Biochemist: The target is a KilA-N domain-containing protein from Alteromonadales.

Target sequence: MTKEITLKINGTEKTFQSTKDGYFCLDEIWEDFDLKASQHPTEWLAETGNRPVESGDVFDLSEFDCGIWATKKLALMYAGWVDVEFFMTVIDAFEALAHGDTEKASQLAVNHT

Starting minibinder: SMSLRALITRAKPAIFGGEPRRLRTIARAIRRIADRGLDPETSPATNRRLADKLDRLADAIERAQQ

The predicted pose of the binder on its target:
């Protein structure tokens, strides 16, 4: 089932579609927002020590020029790494989930599944 | 001395794992960056807001685990 995310980076809002398996292309996000080289998904993965790739939440296909692919949760964390204001909205959604407020978490465009 | 981006990256497993002590440790480090003016791209006020949100999340997780 395809999924959708809406990201707000540098004051600009854009919506992206997943594959049928629910993976989003981080290179597409990086290109569409015209982000800096220091904000490329490979820089983000290097800081994590490749743990998301090892867990199966991210597919690094850059050796084959296929880009870096991530689950919705990790695409949101990448965008939050890029833009701190967006990261704050992600934190608010997790706070709402901790209180059991799934309606508020959905309205903040974050999904824990 | 860790950058804000590195701290945000470390916050991810603490958020997903529900680890309030780690979130508070990260919040303290972010406040240190704000106090020392070490982040050229993010204002001290913004960094303090982020630290406050991490502490609030830690509080919520602790209450949920009681």
């Amino acid at each position: 089932m395809t999924k959708e995310i809406t990201l707000k980076i540098n004051g600009t809002e854009k919506t992206f579609q997943s594959t049928k398996d629910g993976y989003f292309c981080l290179d597409e996000i990086w290109e569409d927002f015209d982000l800096k080289a220091s904000q490329h998904p490979t820089e983000w993965l290097a800081e994590t020590g490749n743990r998301p790739v090892e867990s199966g939440d991210v597919f690094d296909l850059s050796e084959f020029d296929c880009g870096i692919w991530a689950t919705k949760k990790l695409a949101l964390m990448y965008a939050g790494w890029v833009d701190v204001e967006f990261f704050m909205t992600v934190i608010d959604a997790f706070e709402a989930l901790a209180h059991g407020d799934t309606e508020k978490a959905s309205q903040l465009a974050v999904n824990h599944t | 001395s860790m950058s804000l981006r590195a701290l945000i990256t470390r916050a991810k497993p603490a958020i997903f794992g529900g680890e309030p002590r780690r979130l508070r440790t990260i919040a303290r480090a972010i406040r240190r960056i704000a106090d020392r003016g070490l982040d050229p791209e993010t204002s001290p006020a913004t960094n303090r807001r982020l630290a406050d949100k991490l502490d609030r999340l830690a509080d919520a997780i602790e209450r949920a685990q009681q």

Every structure and every shift in binding here is a prediction, not a measurement.

Say whether the binder change R56H hurts or helps binding.

Structural biologist: Neither, by prediction. R56, on the binder's third helix, forms a salt bridge with target E95, which histidine only grazes. That bridge seems dispensable, and the starting design remains our baseline.

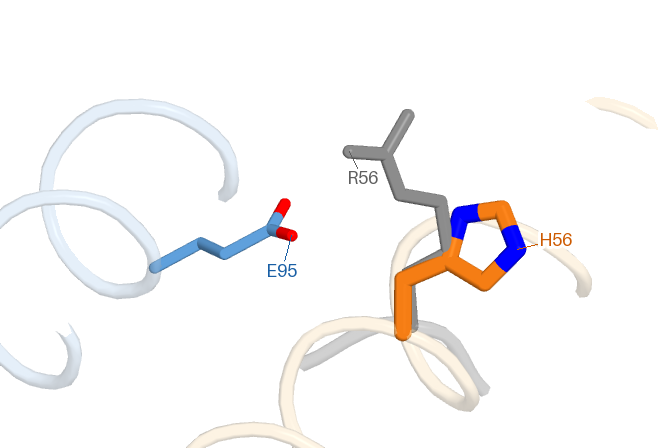
R56H beside target E95, with the old side chain gray, the new one orange and target residues blue. The close-ups each come from a single predicted structure, whose polar contacts are dashed; only those that persist from model to model count as bonds in the text.

Biochemist: True or false: K53Q would cost the binder some binding.

Structural biologist: True, and the predicted loss is large. This third-helix lysine lies against target M88 and I91 and pairs with D92. The variant has no reliable modelled placement, so its contacts can't tell us why. We keep lysine.

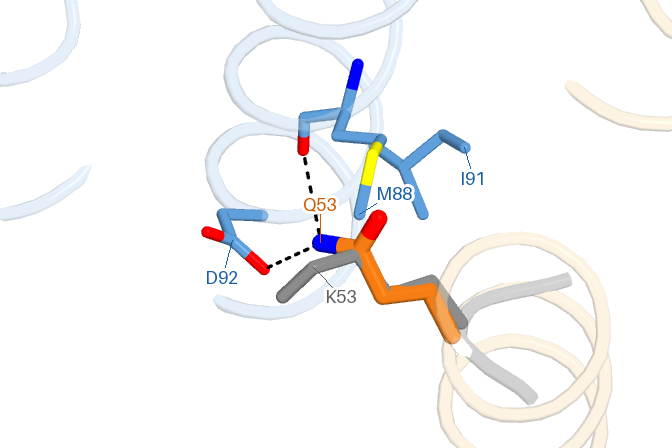
K53Q with target M88, I91 and D92.

Biochemist: In what direction, if any, would L57S move binding?

Structural biologist: Sharply downward, as computed. L57, also on the third helix, nestles against target I91, F94 and E95, while the variant finds no convincing fit. Small, polar serine probably can't cover that largely hydrophobic patch, so leucine stays.

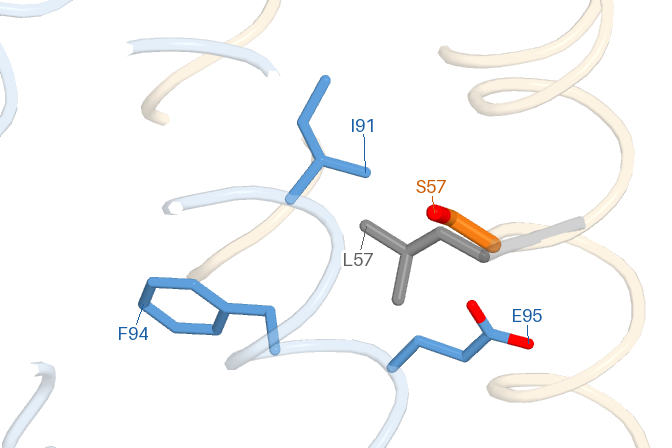
L57S laid onto the baseline's pose, with target I91, F94 and E95.

Biochemist: Does E41D gain or lose affinity compared with the baseline?

Structural biologist: Neither; predicted affinity is conserved. Position 41 sits in a binder loop, where neither acidic side chain makes lasting contact with the target. The baseline stands.

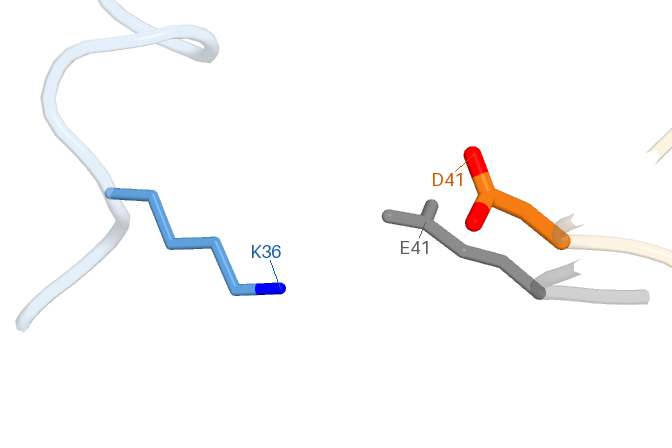
E41D with target K36.

Biochemist: Does R56N weaken or strengthen binding?

Structural biologist: Neither; modelled binding is steady. Short, neutral asparagine gives up the salt bridge and hardly reaches target E95, again suggesting that the pairing adds little. Arginine stays.

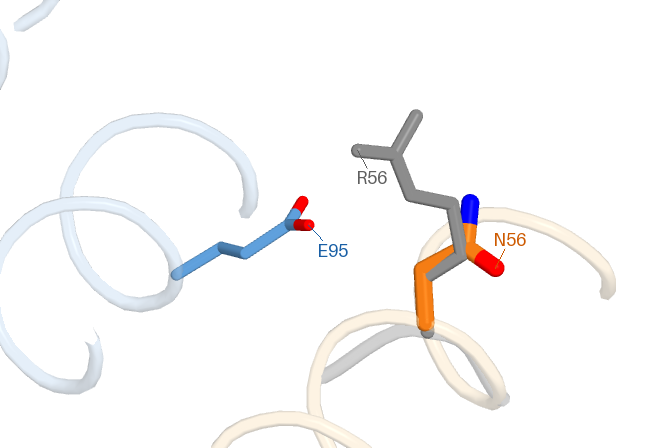
R56N with target E95.

Biochemist: Is L50A likely to strengthen binding?

Structural biologist: No, it's predicted to weaken it. This third-helix leucine touches target F87 and M88, whereas alanine reaches only M88. Binder L4 and T46 now meet target V84, and binder R5 hydrogen-bonds to the backbone of target W81. Those gains apparently can't replace the packing against F87's ring, so we keep leucine.

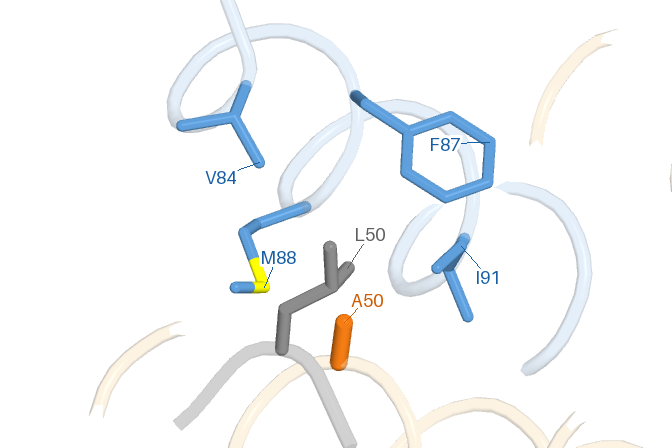
L50A with target V84, F87, M88 and I91.

Biochemist: Say whether R56K hurts or helps.

Structural biologist: Neither, in the prediction. Lysine preserves the positive charge but only brushes target E95, without arginine's salt bridge. The baseline is unchanged.

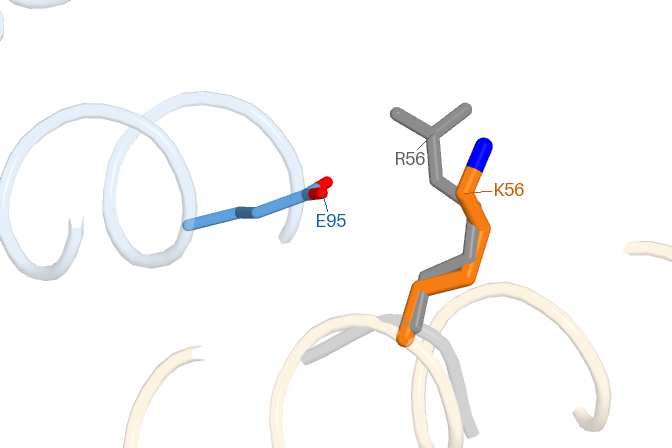
R56K with target E95.

Biochemist: True or false: K12T would cost some binding.

Structural biologist: False; it gains predicted binding and becomes the baseline. On the binder's first helix, lysine rests against target L74 and M77. Threonine keeps only M77, which binder I15 now reaches too. A shorter, uncharged side chain may let the helix settle more comfortably on this hydrophobic surface.

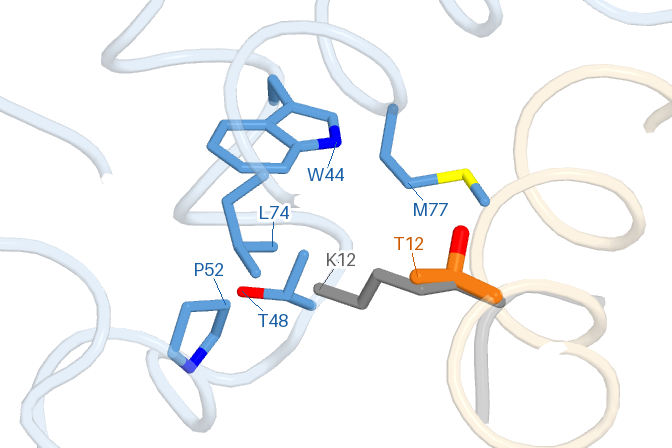
K12T with target W44, T48, L74 and M77.

Biochemist: With K12T in place, which way, if any, would T9N move binding?

Structural biologist: It's expected to stay put. This first-helix threonine contacts target E47 and T48, while asparagine instead hydrogen-bonds to target W44. It looks like an even trade, and we don't carry it forward.

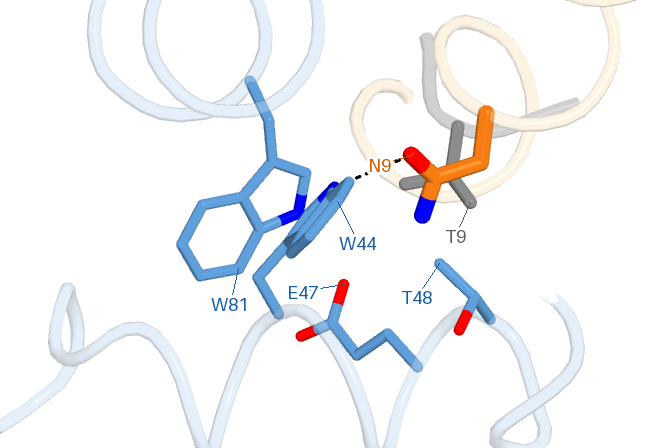
T9N with target W44, E47 and T48.

Biochemist: Explain whether R56T gains or loses affinity.

Structural biologist: Neither; computed affinity holds. Threonine still leans on target E95, though it has no charge to form a salt bridge. The baseline keeps arginine.

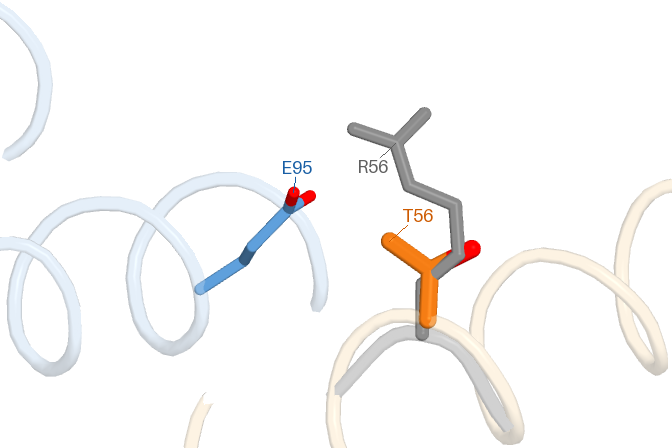
R56T with target E95.

Biochemist: Does R56K weaken or strengthen binding now that the binder carries T12?

Structural biologist: Neither; the prediction is steady again. In this round lysine does rest against target E95, but still without the salt bridge. We leave the baseline alone.

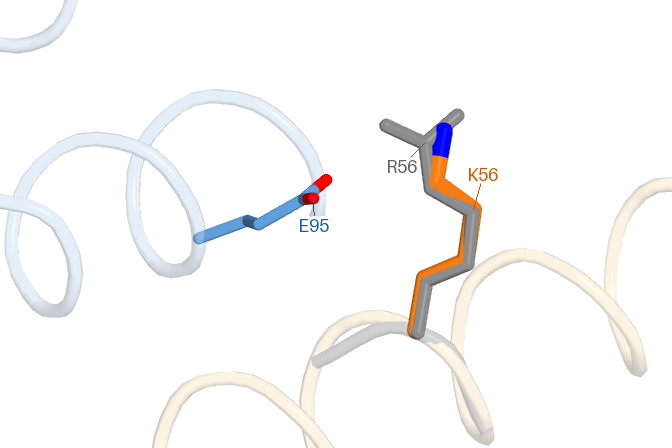
R56K alongside target E95.

Biochemist: Is I8H likely to strengthen binding?

Structural biologist: No, weaker binding is predicted. I8, on the first helix, sits against target F87. Histidine touches both F87 and V84, but binder I15 loses target M77, and binder K53 loses target I91. A polar ring in this greasy spot may unsettle both helices, so isoleucine stays.

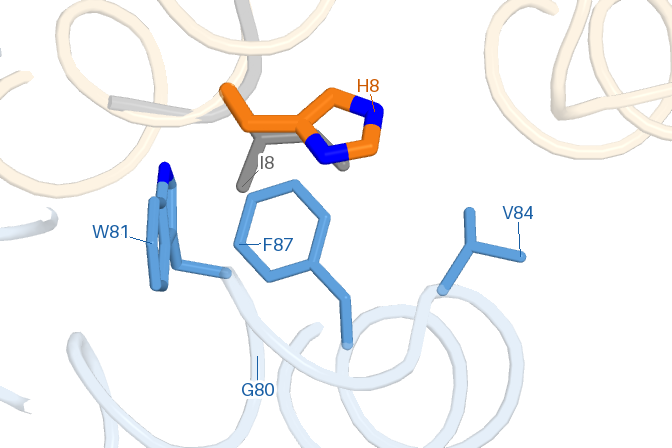
I8H with target W81, V84 and F87.

Biochemist: Say whether K53Q hurts or helps on this baseline.

Structural biologist: It hurts predicted binding, so lysine stays. Glutamine still meets target M88 and I91, and forms hydrogen bonds to D92 and the M88 backbone. The salt bridge goes, as does binder I15's contact with target M77. Satisfying the amide may shift the binder unfavorably, though that is only an inference.

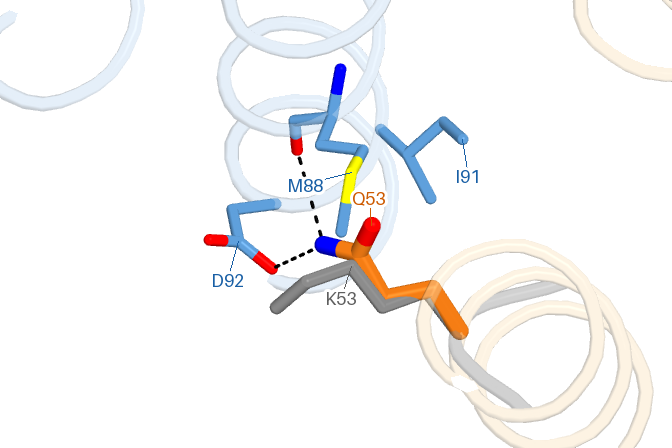
K53Q alongside target M88, I91 and D92.

Biochemist: True or false: T9I would cost some binding.

Structural biologist: False; modelled binding improves, and T9I joins K12T in the baseline. Isoleucine keeps the contacts with target E47 and T48 and adds W81, although binder I15 slips off target M77. It is more hydrophobic than threonine and better suited to a helix, and either property could contribute.

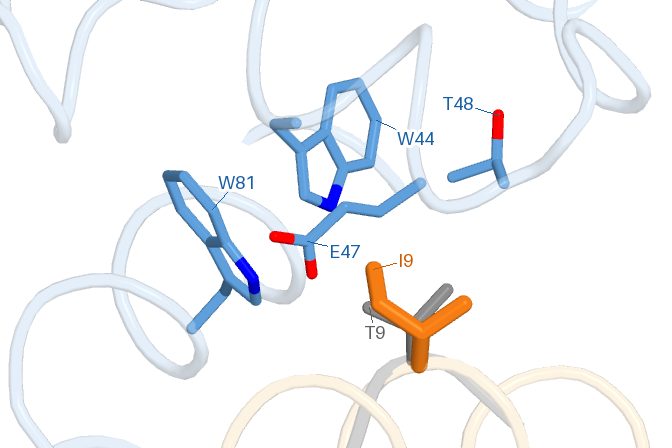
T9I with target E47, T48 and W81.

Biochemist: In what direction, if any, would R5A move binding?

Structural biologist: No direction, as predicted. This first-helix arginine lies against target W81. Alanine only skims W81 and E47, and binder I8 loses its own contact with W81. That packing seems expendable, but with no gain we retain R5.

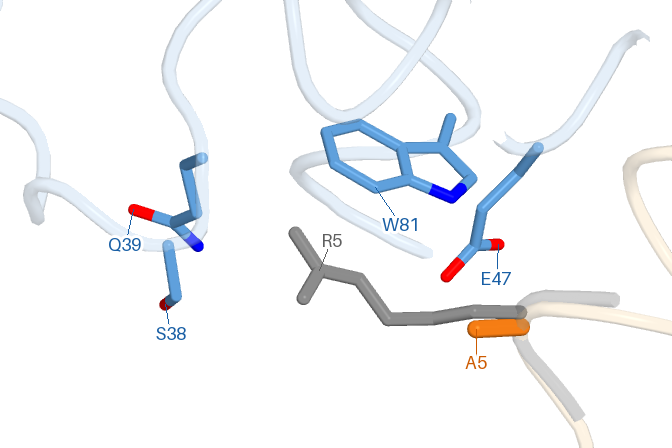
R5A with target S38, E47 and W81.

Biochemist: Explain whether F16L gains or loses affinity against the baseline.

Structural biologist: It gains predicted affinity and is carried forward. The first-helix phenylalanine contacts target K73, L74, M77 and F94. Leucine keeps all but L74, and binder I15 regains target M77. A smaller hydrophobic side chain may leave its neighbor room to pack.

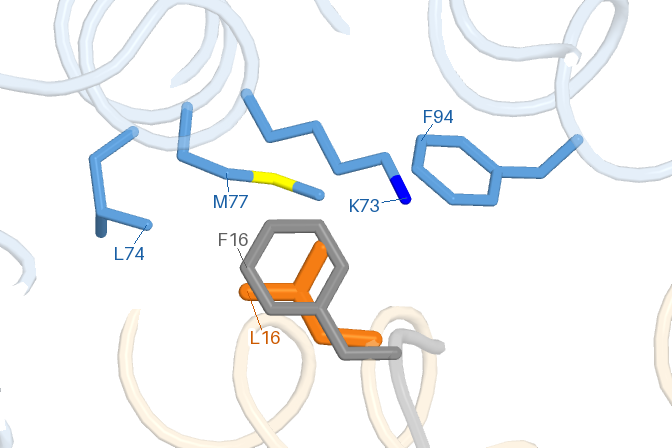
F16L with target K73, L74, M77 and F94.

Biochemist: Does K53A weaken or strengthen binding?

Structural biologist: Neither; computed binding is steady, and lysine stays. Alanine keeps target I91 but loses M88 and the D92 salt bridge. Binder R56 stops packing against target E95 and pairs with D92, which may compensate. So lysine isn't essential here, though glutamine's losses come on earlier baselines and aren't directly comparable.

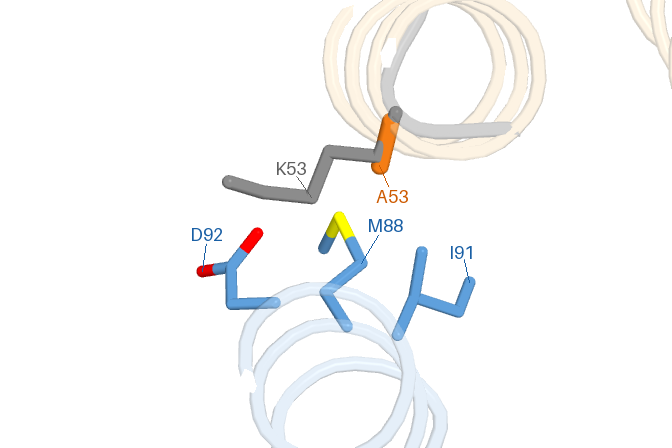
K53A with target M88, I91 and D92.

Biochemist: Is I9A likely to strengthen binding?

Structural biologist: No, it's predicted to be neutral, and I9 stays. Alanine holds target E47 and T48 but loses W81. Meanwhile binder R5 gains a backbone hydrogen bond with W81, and binder R22 approaches the like-charged target R51. These effects may cancel, or the benefit over threonine may lie in being nonpolar and helix-friendly, as alanine also is.

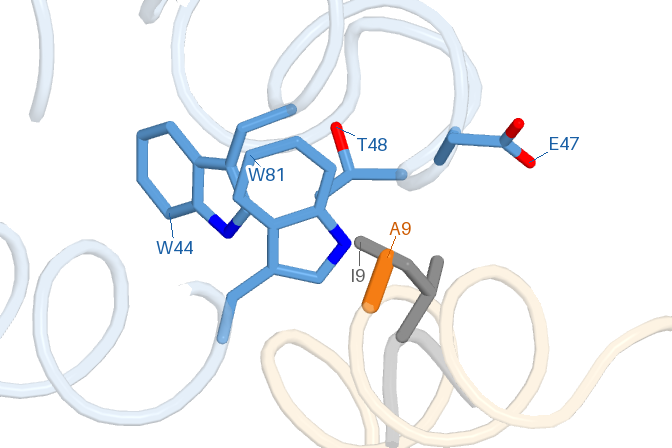
I9A with target E47, T48 and W81.

Biochemist: Say whether I8L hurts or helps.

Structural biologist: Neither, by prediction. Both side chains touch target W81 and F87, and binder A11 picks up a contact with F87. Similar size and hydrophobicity seem sufficient, and the baseline keeps isoleucine.

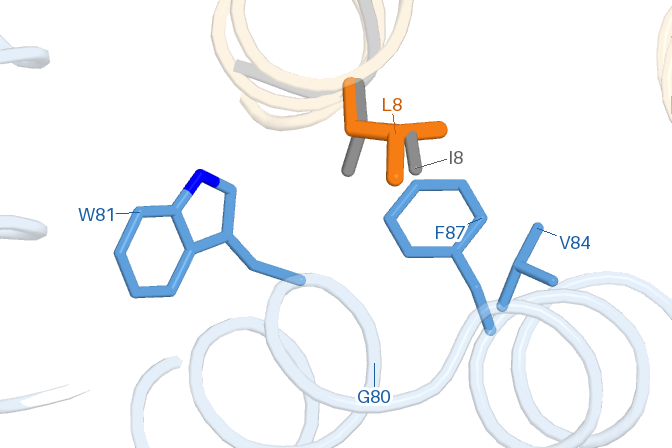
I8L with target W81, V84 and F87.

Biochemist: Which design comes out best overall?

Structural biologist: The one carrying K12T, T9I and F16L, all on the first helix. It is predicted to bind far better than the start, with a confidently modelled interface.

Final sequence: SMSLRALIIRATPAILGGEPRRLRTIARAIRRIADRGLDPETSPATNRRLADKLDRLADAIERAQQ

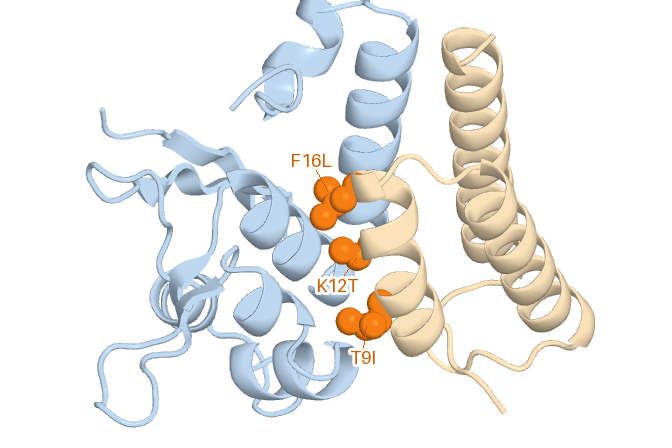
The final complex, with the target pale blue, the binder pale orange and the changed side chains as orange spheres.

Biochemist: So what does this target want from a binder?

Structural biologist: The predictions favor hydrophobic coverage of target M77, W81, F87, M88, I91 and F94 by the binder's first and third helices. On the third, they favor leucine at 50 and 57. On the first, they favor isoleucine or leucine at 8, isoleucine or alanine at 9, threonine over lysine at 12, and leucine over phenylalanine at 16. Binder I15 and L54 also cover this surface, and binder R49 pairs with target E85, but no round tests those positions.

The charges tested seem more negotiable. Binder position 56 accepts every replacement tried, and 5 tolerates alanine. Position 53 works with lysine, or with alanine in the best design, where binder R56 can reach target D92. The binder changes to avoid, by these predictions, are glutamine at 53, histidine at 8, and trimming the leucines to alanine at 50 or serine at 57.